# Reshaping a nanobody interface on tyrosyl-tRNA synthetase

A methionine at the very beginning of the target chain lay among the binding loops of a nanobody. The target was a gammaproteobacterial tyrosyl-tRNA synthetase, the enzyme that attaches tyrosine to its tRNA, and the sequence used may represent just one domain. Nothing here was measured: the interfaces were computer models, and the effects on binding were predicted from them.

Target sequence: MEAIALPHGLAIANLLKEAGLVASTSEALRMIKQGAVKCDGEKVEDTHAVPAAGSAIYQVGKRRIAKITLA

Starting nanobody: QVKLEESGGGLVQAGGSLRLSCAASERLSDSYNVAWFRQAPGAEREFVAVISWSVDLTYYADSVKGRFTISRDNAKVTVYLQMNNLKREDTAVYFCAVQDSKVADLLPSAFDYWGQGTQVTVSS

Structure prediction before any mutation:
Amino acid sequence: MEAIALPHGLAIANLLKEAGLVASTSEALRMIKQGAVKCDGEKVEDTHAVPAAGSAIYQVGKRRIAKITLA
Amino acid sequence: QVKLEESGGGLVQAGGSLRLSCAASERLSDSYNVAWFRQAPGAEREFVAVISWSVDLTYYADSVKGRFTISRDNAKVTVYLQMNNLKREDTAVYFCAVQDSKVADLLPSAFDYWGQGTQVTVSS
């Protein structure tokens, strides 16, 4: 896998959708509320989070994983 | 077509170790992920571990985390699974598989090419 390049400043739900980790922002929000979203192994709890620039590994459930670079 | 060949399986006592190898027939693209799956008799194939071919990403099933280590040698086009502290529940046929994806999807159906499998049997 290669890192997925996206602009920084995206809200977490849009970030997960644009990366292809979820099919919709509604799915992203549900997965965050269920505690199924992790960034570098840490649970993402804030549905309004806007992650900072940099690279991190994002997971949705036990099934989808990607490395994302925000620039 | 990528051809995969697993080796290193065998019979080992509980608490023992084995190292599996998965050799690919040709160079793997940087977009590839390589995974180990296993299938016990009467069970479905289950995910064990995955490694990205190009970035520093590994991921493990909860049942093997801390005991198994996946690694790669890009020059030999080979992926390894070091299995330590083996338990009877680790008895299975182990398969390596590859997928071409920016997002690792850990369902068996998301993997395009599979090896023939190597048997691991853990005795008490």

Residues are numbered consecutively along each chain, without an antibody numbering scheme. In the starting model, the nanobody's CDR1 and CDR2 loops gathered around target Met1. CDR2 also lay against target Ile57, Gln59, Ile65 and Lys67, while CDR3 ran alongside the strand bearing target Arg63 to Ile65. Each round mutated the best design so far and was compared with it.

## Round 1: Asp56→Ile

Asp56, in CDR2, only grazed target Ile57 and Lys67. Replacing it with isoleucine was predicted to impair binding severely, and the mutation was dropped. The variant could not be placed reliably on the target. Such light contacts do not explain the loss, although aspartate may have supported the loop's turn or offset the nearby lysine's charge.

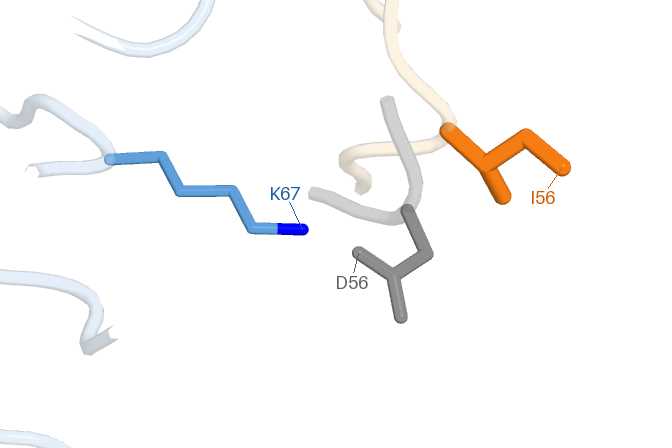
Asp56→Ile near target Lys67, with the old side chain in gray, the new one in orange and the target in blue. Each close-up shows one of several predicted models, with close polar atoms joined by dashes; the description keeps to bonds found in a majority of the models.

## Round 2: Val103→Ala

Val103, in CDR3, rested against target Leu21 and Arg64. With alanine there, predicted affinity fell steeply, so valine stayed. No dependable model of the complex emerged. Alanine lacks valine's two methyl branches, and losing them probably left a nonpolar patch of the target poorly covered.

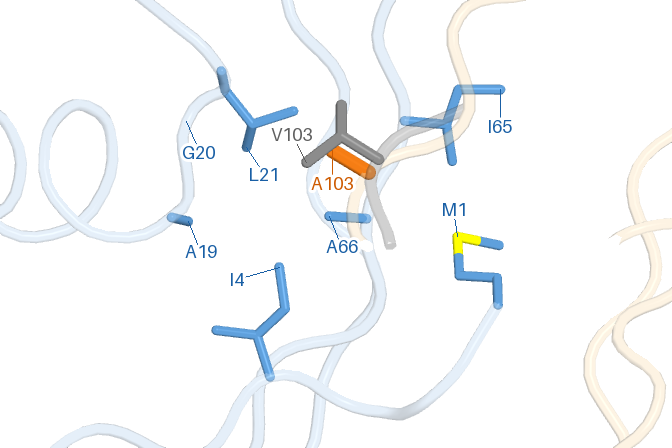
Val103→Ala among target residues including Ile4, Leu21, Ile65 and Ala66.

## Round 3: Ser52→Leu/Tyr59→Ser

In CDR2, Ser52 hydrogen-bonded to the backbone of target Met1, and Tyr59 lay on target Gln59 and Ile65. The pair of mutations was predicted to impair binding greatly and was discarded. The binding arrangement became uncertain. Leucine cannot make the hydroxyl's hydrogen bond, and serine cannot cover what a ring covered, so either change could have been responsible.

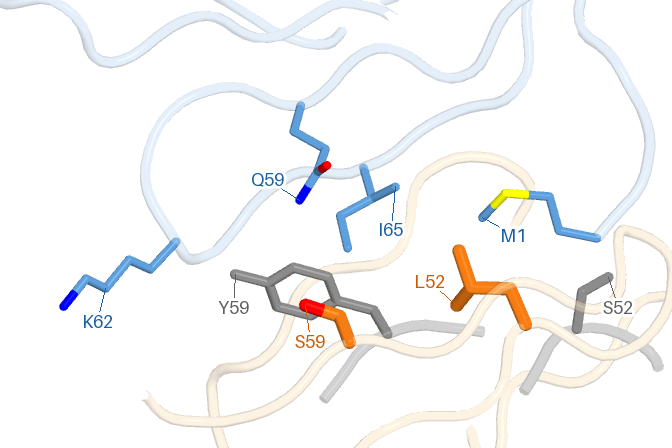
Ser52→Leu/Tyr59→Ser with target Met1, Gln59, Lys62 and Ile65.

## Round 4: Ser52→Tyr/Leu57→Val

This round enlarged Ser52, the partner of the target Met1 backbone, and shortened Leu57, which touched target Met1, Ile57 and Ile65. Predicted affinity dropped sharply, and the starting design remained the best so far. The model gave no trustworthy placement. Tyrosine may have crowded the methionine, or valine may have fallen short of the hydrophobic surface; the two effects could not be separated.

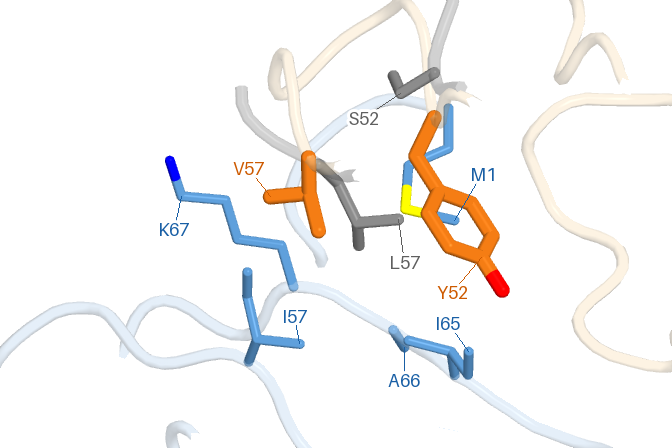
Ser52→Tyr/Leu57→Val overlaid on the earlier design's pose, near target Met1, Ile57 and Ile65.

## Round 5: Leu57→Phe/Asp100→Asn

Leu57 sat on the patch formed by target Met1, Ile57 and Ile65, whereas Asp100, in CDR3, had no persistent contact with the target. Together the mutations were predicted to improve binding, and both were carried forward.

Phe57 met the same target residues, Asn100 stayed clear, and Ser52 now also nestled against target Met1. A broad ring plausibly covered the patch more fully. Removing a negative charge could also have helped CDR3, however, so neither mutation can take the credit alone.

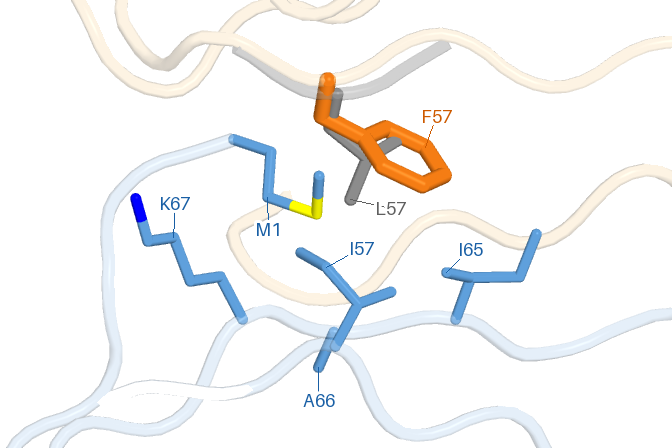
Leu57→Phe against target Met1, Ile57 and Ile65.

## Round 6: Tyr59→Ile

By now Tyr59 hydrogen-bonded to target Gln59 as well as lying against it and target Ile65. Isoleucine brought a large fall in predicted affinity and was rejected.

The new side chain reached only target Ile65. Elsewhere, Ser31 lost its backbone hydrogen bond to target Met1, and Val103 lost touch with target Ala66. These distant changes suggest that the short, β-branched residue shifted how the nanobody sat.

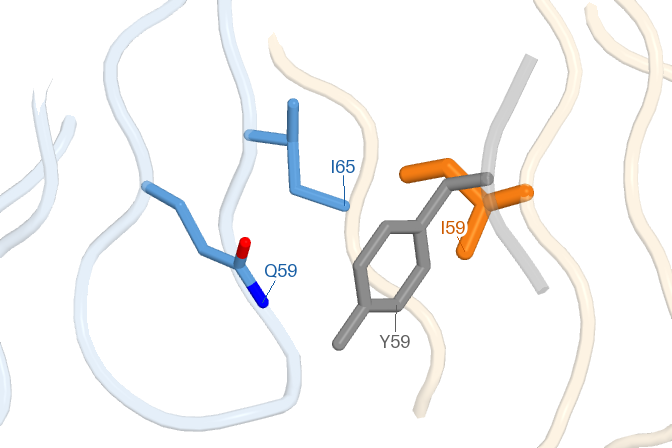
Tyr59→Ile beside target Gln59 and Ile65.

## Round 7: Leu107→Tyr

Leu107, in CDR3, leaned on target Arg63. Exchanging it for tyrosine left predicted affinity essentially unchanged, and leucine was retained. The ring leaned on the same arginine. An aliphatic or an aromatic group can each lie along an arginine side chain, and this position apparently accepted both.

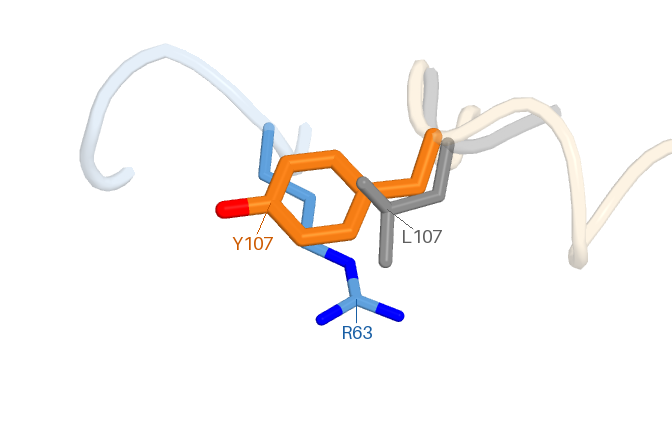
Leu107→Tyr next to target Arg63.

## Round 8: Tyr59→Met

Tyr59, with its hydrogen bond to target Gln59 and its ring against Gln59 and Ile65, was next replaced by methionine. Predicted affinity rose, and this variant became the best design so far.

Met59 touched only target Ile65. Leu106 gained a contact with that isoleucine, while Val103 lost its contact with target Ala66. Isoleucine at position 59 had also given up target Gln59, so that loss alone could not account for round 6. The likelier distinction was shape: a long, flexible methionine could adapt to the surface where a β-branched residue could not.

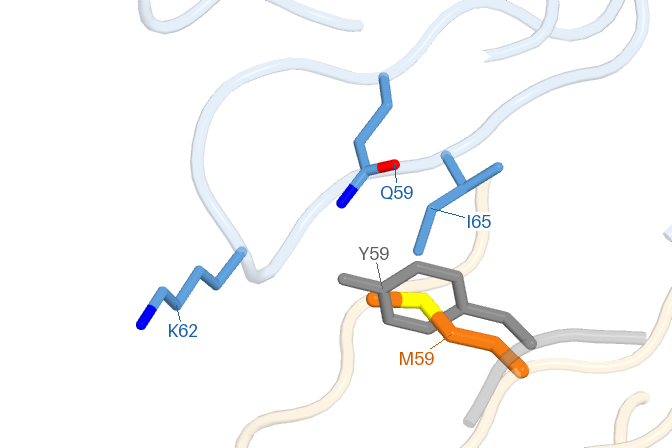
Tyr59→Met with target Gln59, Lys62 and Ile65.

## Round 9: Lys102→Arg

Lys102, in CDR3, stretched along target Glu2 and Ile4. Arginine made little difference to predicted binding and was not adopted. It kept the contact with target Ile4 but not with Glu2. Since it preserved both a long side chain and a positive charge near the glutamate, it probably served much the same purpose.

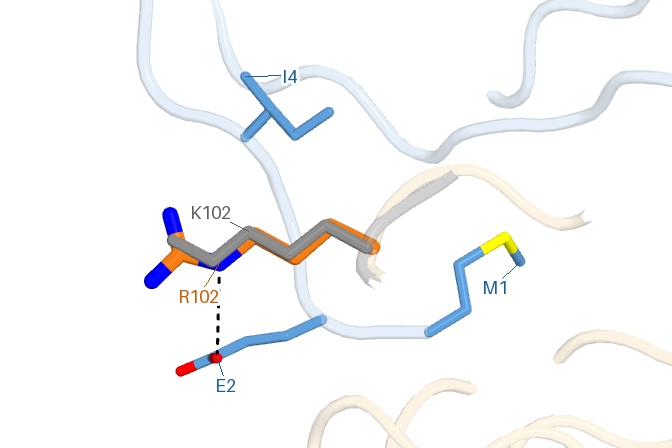
Lys102→Arg near target Met1, Glu2 and Ile4.

## Round 10: Ser52→Thr/Phe57→Thr

Ser52 hydrogen-bonded to target Met1 and pressed against it, while Phe57 covered target Met1, Ile57 and Ile65. Threonine at both positions was predicted to impair binding badly, and neither mutation was kept. The complex could not be modelled with confidence. Trading a large ring for a small polar group probably exposed the hydrophobic patch, though the extra methyl at position 52 may also have interfered.

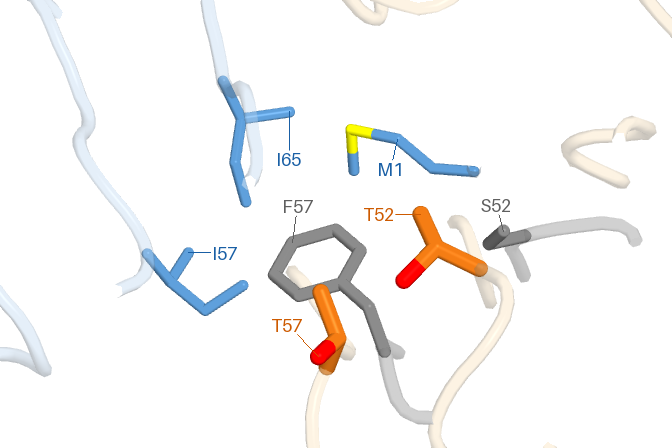
Ser52→Thr/Phe57→Thr with target Met1, Ile57 and Ile65.

## Round 11: Ser31→Tyr

Ser31, in CDR1, made a backbone hydrogen bond to target Met1 and another hydrogen bond to target Glu2. Predicted affinity fell a long way with tyrosine, so serine remained.

The backbone bond survived, but the ring merely rested on target Glu2, and Lys102 lost its own contact with that residue. The bulky side chain seems to have disrupted a compact polar arrangement around the glutamate.

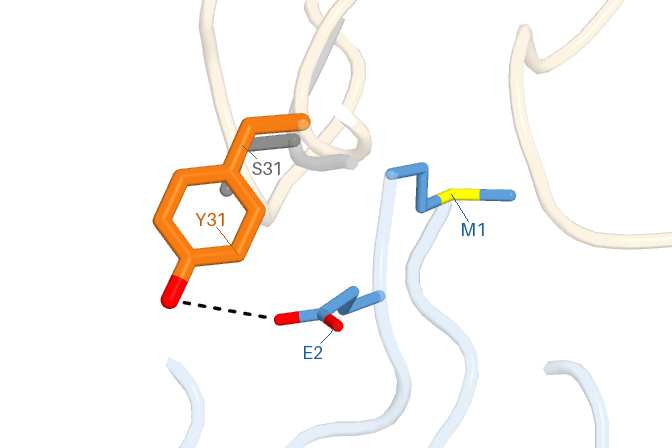
Ser31→Tyr beside target Met1 and Glu2.

## Round 12: Phe57→Ile

Phe57, lying across target Met1, Ile57 and Ile65, was changed on its own to isoleucine. This was predicted to impair binding heavily, and the ring was kept.

The binder's isoleucine touched the same residues and target Lys67 too. However, Met59 came away from target Ile65, Lys102 came away from target Glu2, and Ser31 exchanged its hydrogen bond to Glu2 for simple contact. Hydrophobicity alone was apparently insufficient, and the ring's shape may have helped to seat the neighbouring loops.

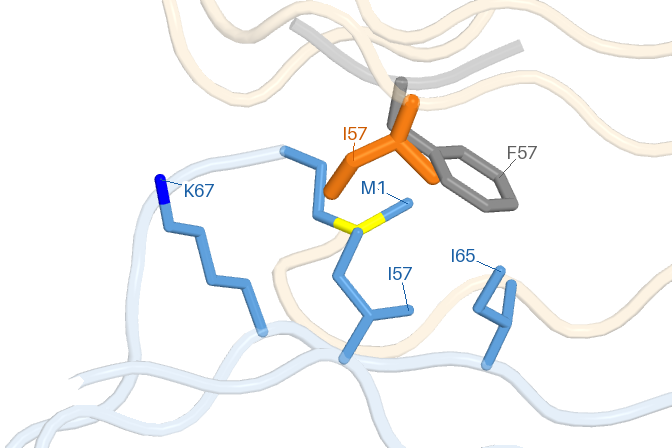
Phe57→Ile against target Met1, Ile57, Ile65 and Lys67.

## Round 13: Tyr32→Val

Tyr32, in CDR1, engaged target Met1 through a backbone hydrogen bond. With valine, predicted affinity held about level, and the design kept its tyrosine. Val32 made the same bond, while Ser101 gained a backbone bond to target Met1 and Asp30 lost one. The ring was probably dispensable because the main chain supplied the contact.

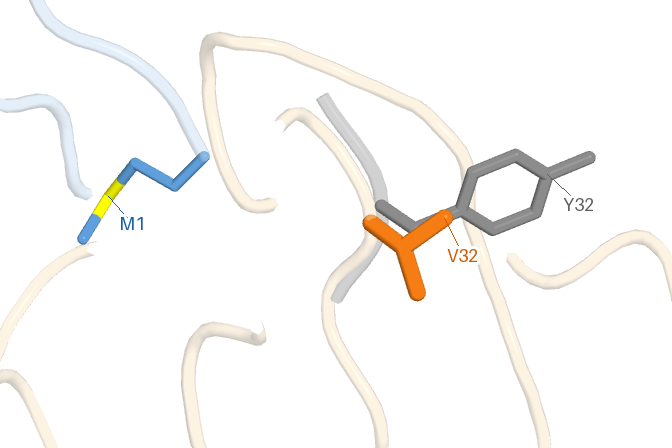
Tyr32→Val next to target Met1.

## Round 14: Tyr32→Arg/Phe57→Leu

Here Tyr32, backbone-bonded to target Met1, became arginine, and Phe57, on target Met1, Ile57 and Ile65, reverted to leucine. Predicted affinity plunged, and the pair was set aside.

No reliable pose was found. Leucine had supported a defined complex in the starting design, which casts suspicion on arginine, whose charge might be unwelcome near the target's amino terminus. The loss of the ring may nevertheless have contributed.

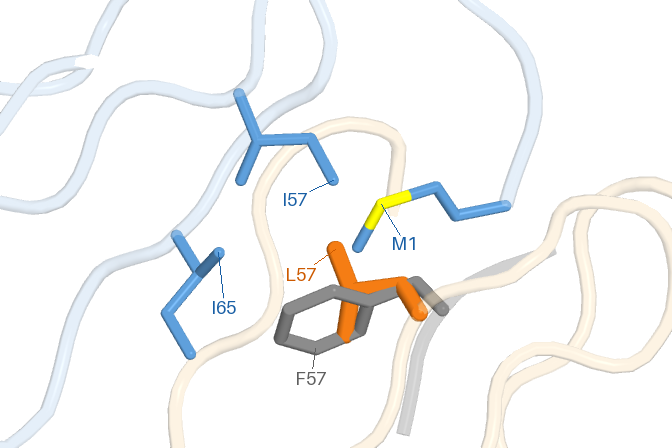
Phe57→Leu with target Met1, Ile57 and Ile65.

## Round 15: Asn33→Tyr

Asn33, in CDR1, lay against target Met1 and hydrogen-bonded to its backbone. Tyrosine was predicted to impair binding substantially and went no further.

The ring still touched the methionine but made no hydrogen bond. Ser31 also lost its backbone bond to target Met1, and Asp30 withdrew from target Glu2. Although that separated two like charges, any relief was probably outweighed by damage to the bonding around the methionine.

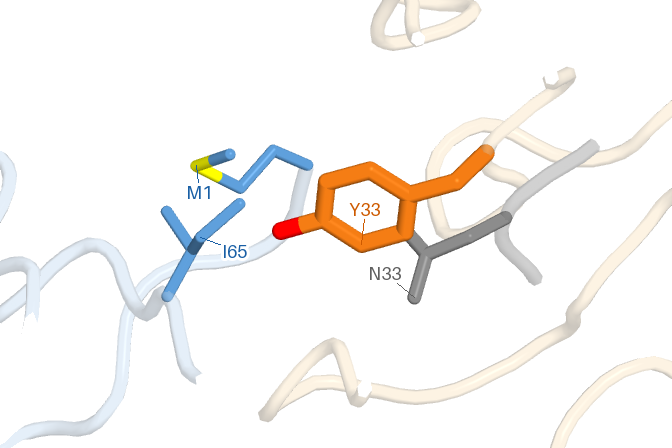
Asn33→Tyr near target Met1 and Ile65.

## Round 16: Lys102→Leu

Lys102, in contact with target Glu2 and Ile4, was replaced by an uncharged leucine. A steep decline in predicted affinity followed, so lysine stayed.

Leu102 touched both target residues, and the contacts therefore offer no explanation. Because arginine had been tolerated, a reasonable inference is that positive charge mattered, perhaps by easing the repulsion between binder Asp30 and target Glu2.

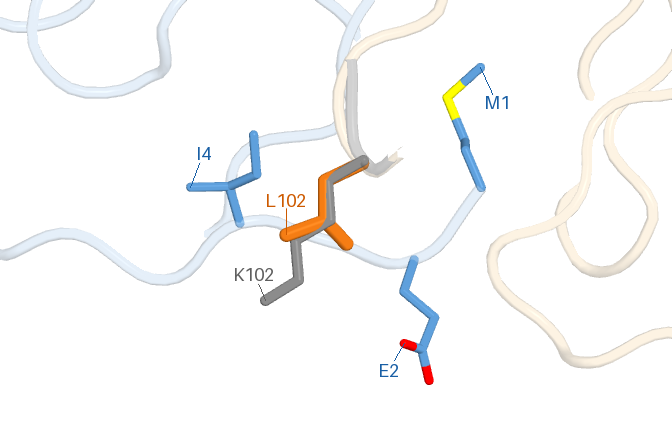
Lys102→Leu beside target Met1, Glu2 and Ile4.

## Round 17: Ala104→Ile

Ala104, in CDR3, formed a backbone hydrogen bond with target Ile65 and also lay against it. Isoleucine was predicted to improve binding and entered the best design so far.

Ile104 preserved both interactions and reached target Met1 as well. Val103 regained its contact with target Ala66, and Ser31 settled against target Glu2. The larger side chain probably filled spare room between target Met1 and Ile65 without disturbing the backbone pairing.

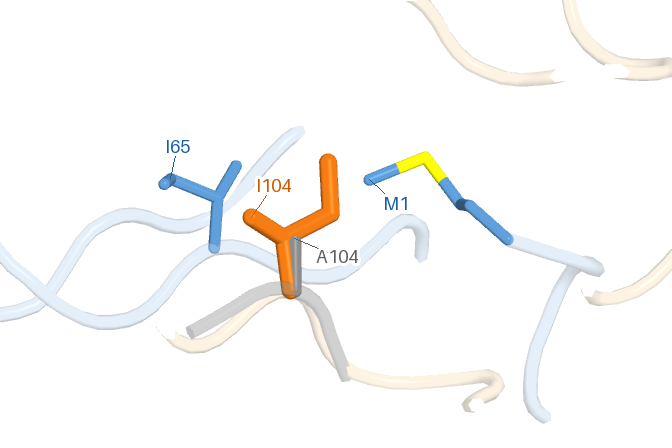
Ala104→Ile with target Met1 and Ile65.

## Round 18: Ser52→Glu/Leu106→Tyr

Ser52 held target Met1 by a hydrogen bond and direct contact. Leu106, in CDR3, was backbone-bonded to target Arg63 and lay against Arg63 and Ile65. Mutating both lowered predicted affinity drastically, and the previous design stood.

The variant's position on the target was unresolved. Glutamate may have put a charge into a confined space, or tyrosine may have been too large for its place on the strand.

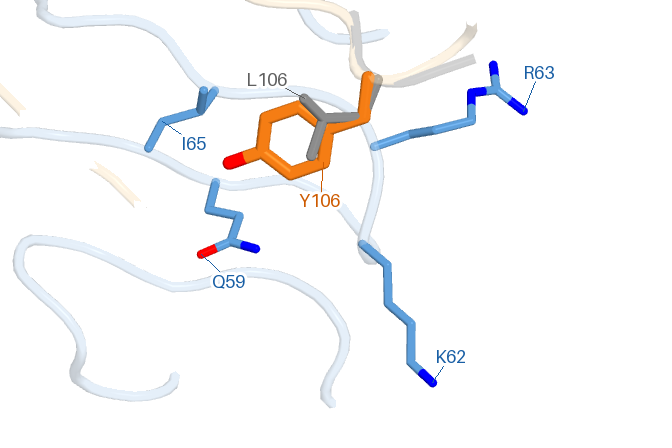
Leu106→Tyr among target Gln59, Lys62, Arg63 and Ile65.

## The resulting design

The best design overall came from round 17 and carried Leu57→Phe/Tyr59→Met/Asp100→Asn/Ala104→Ile. Its interface was modelled with confidence, and its predicted affinity was far above that of the starting nanobody.

Final nanobody: QVKLEESGGGLVQAGGSLRLSCAASERLSDSYNVAWFRQAPGAEREFVAVISWSVDFTMYADSVKGRFTISRDNAKVTVYLQMNNLKREDTAVYFCAVQNSKVIDLLPSAFDYWGQGTQVTVSS

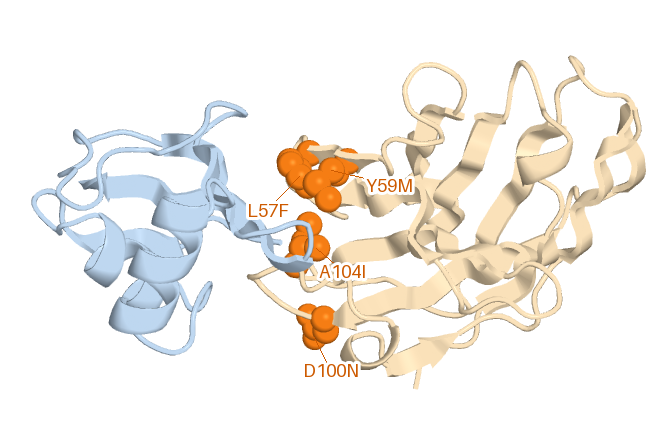
The whole final complex, with the target in pale blue, the binder in pale orange and side chains that differ from the start as orange spheres.

## What the predictions favor at this site

The predictions favored close hydrophobic coverage of target Met1, Ile57 and Ile65. On the binder, this meant phenylalanine at 57, a flexible methionine at 59 and isoleucine at 104, with valine retained at 103. Isoleucine was disfavored at 56, 57 and 59, so shape had to suit each position.

Around the target's first two residues, the models preferred compact polar side chains: binder Ser31, Asn33 and Ser52, although Ser52 was never mutated alone. They also favored lysine or arginine at 102, near target Glu2. If the sequence is an excised domain, this chain end may look different in the whole enzyme.

Along the target strand, binder residues 104 and 106 supplied backbone hydrogen bonds, and Asp105, which was never varied, formed salt bridges with target Arg63 and Arg64 in the final model. Positions 32 and 107 each tolerated one substitution without predicted gain. The changes the predictions argued against were bulky rings at 31 or 33, less hydrophobic bulk at 57 or 103, and leucine in place of the positive residue at 102.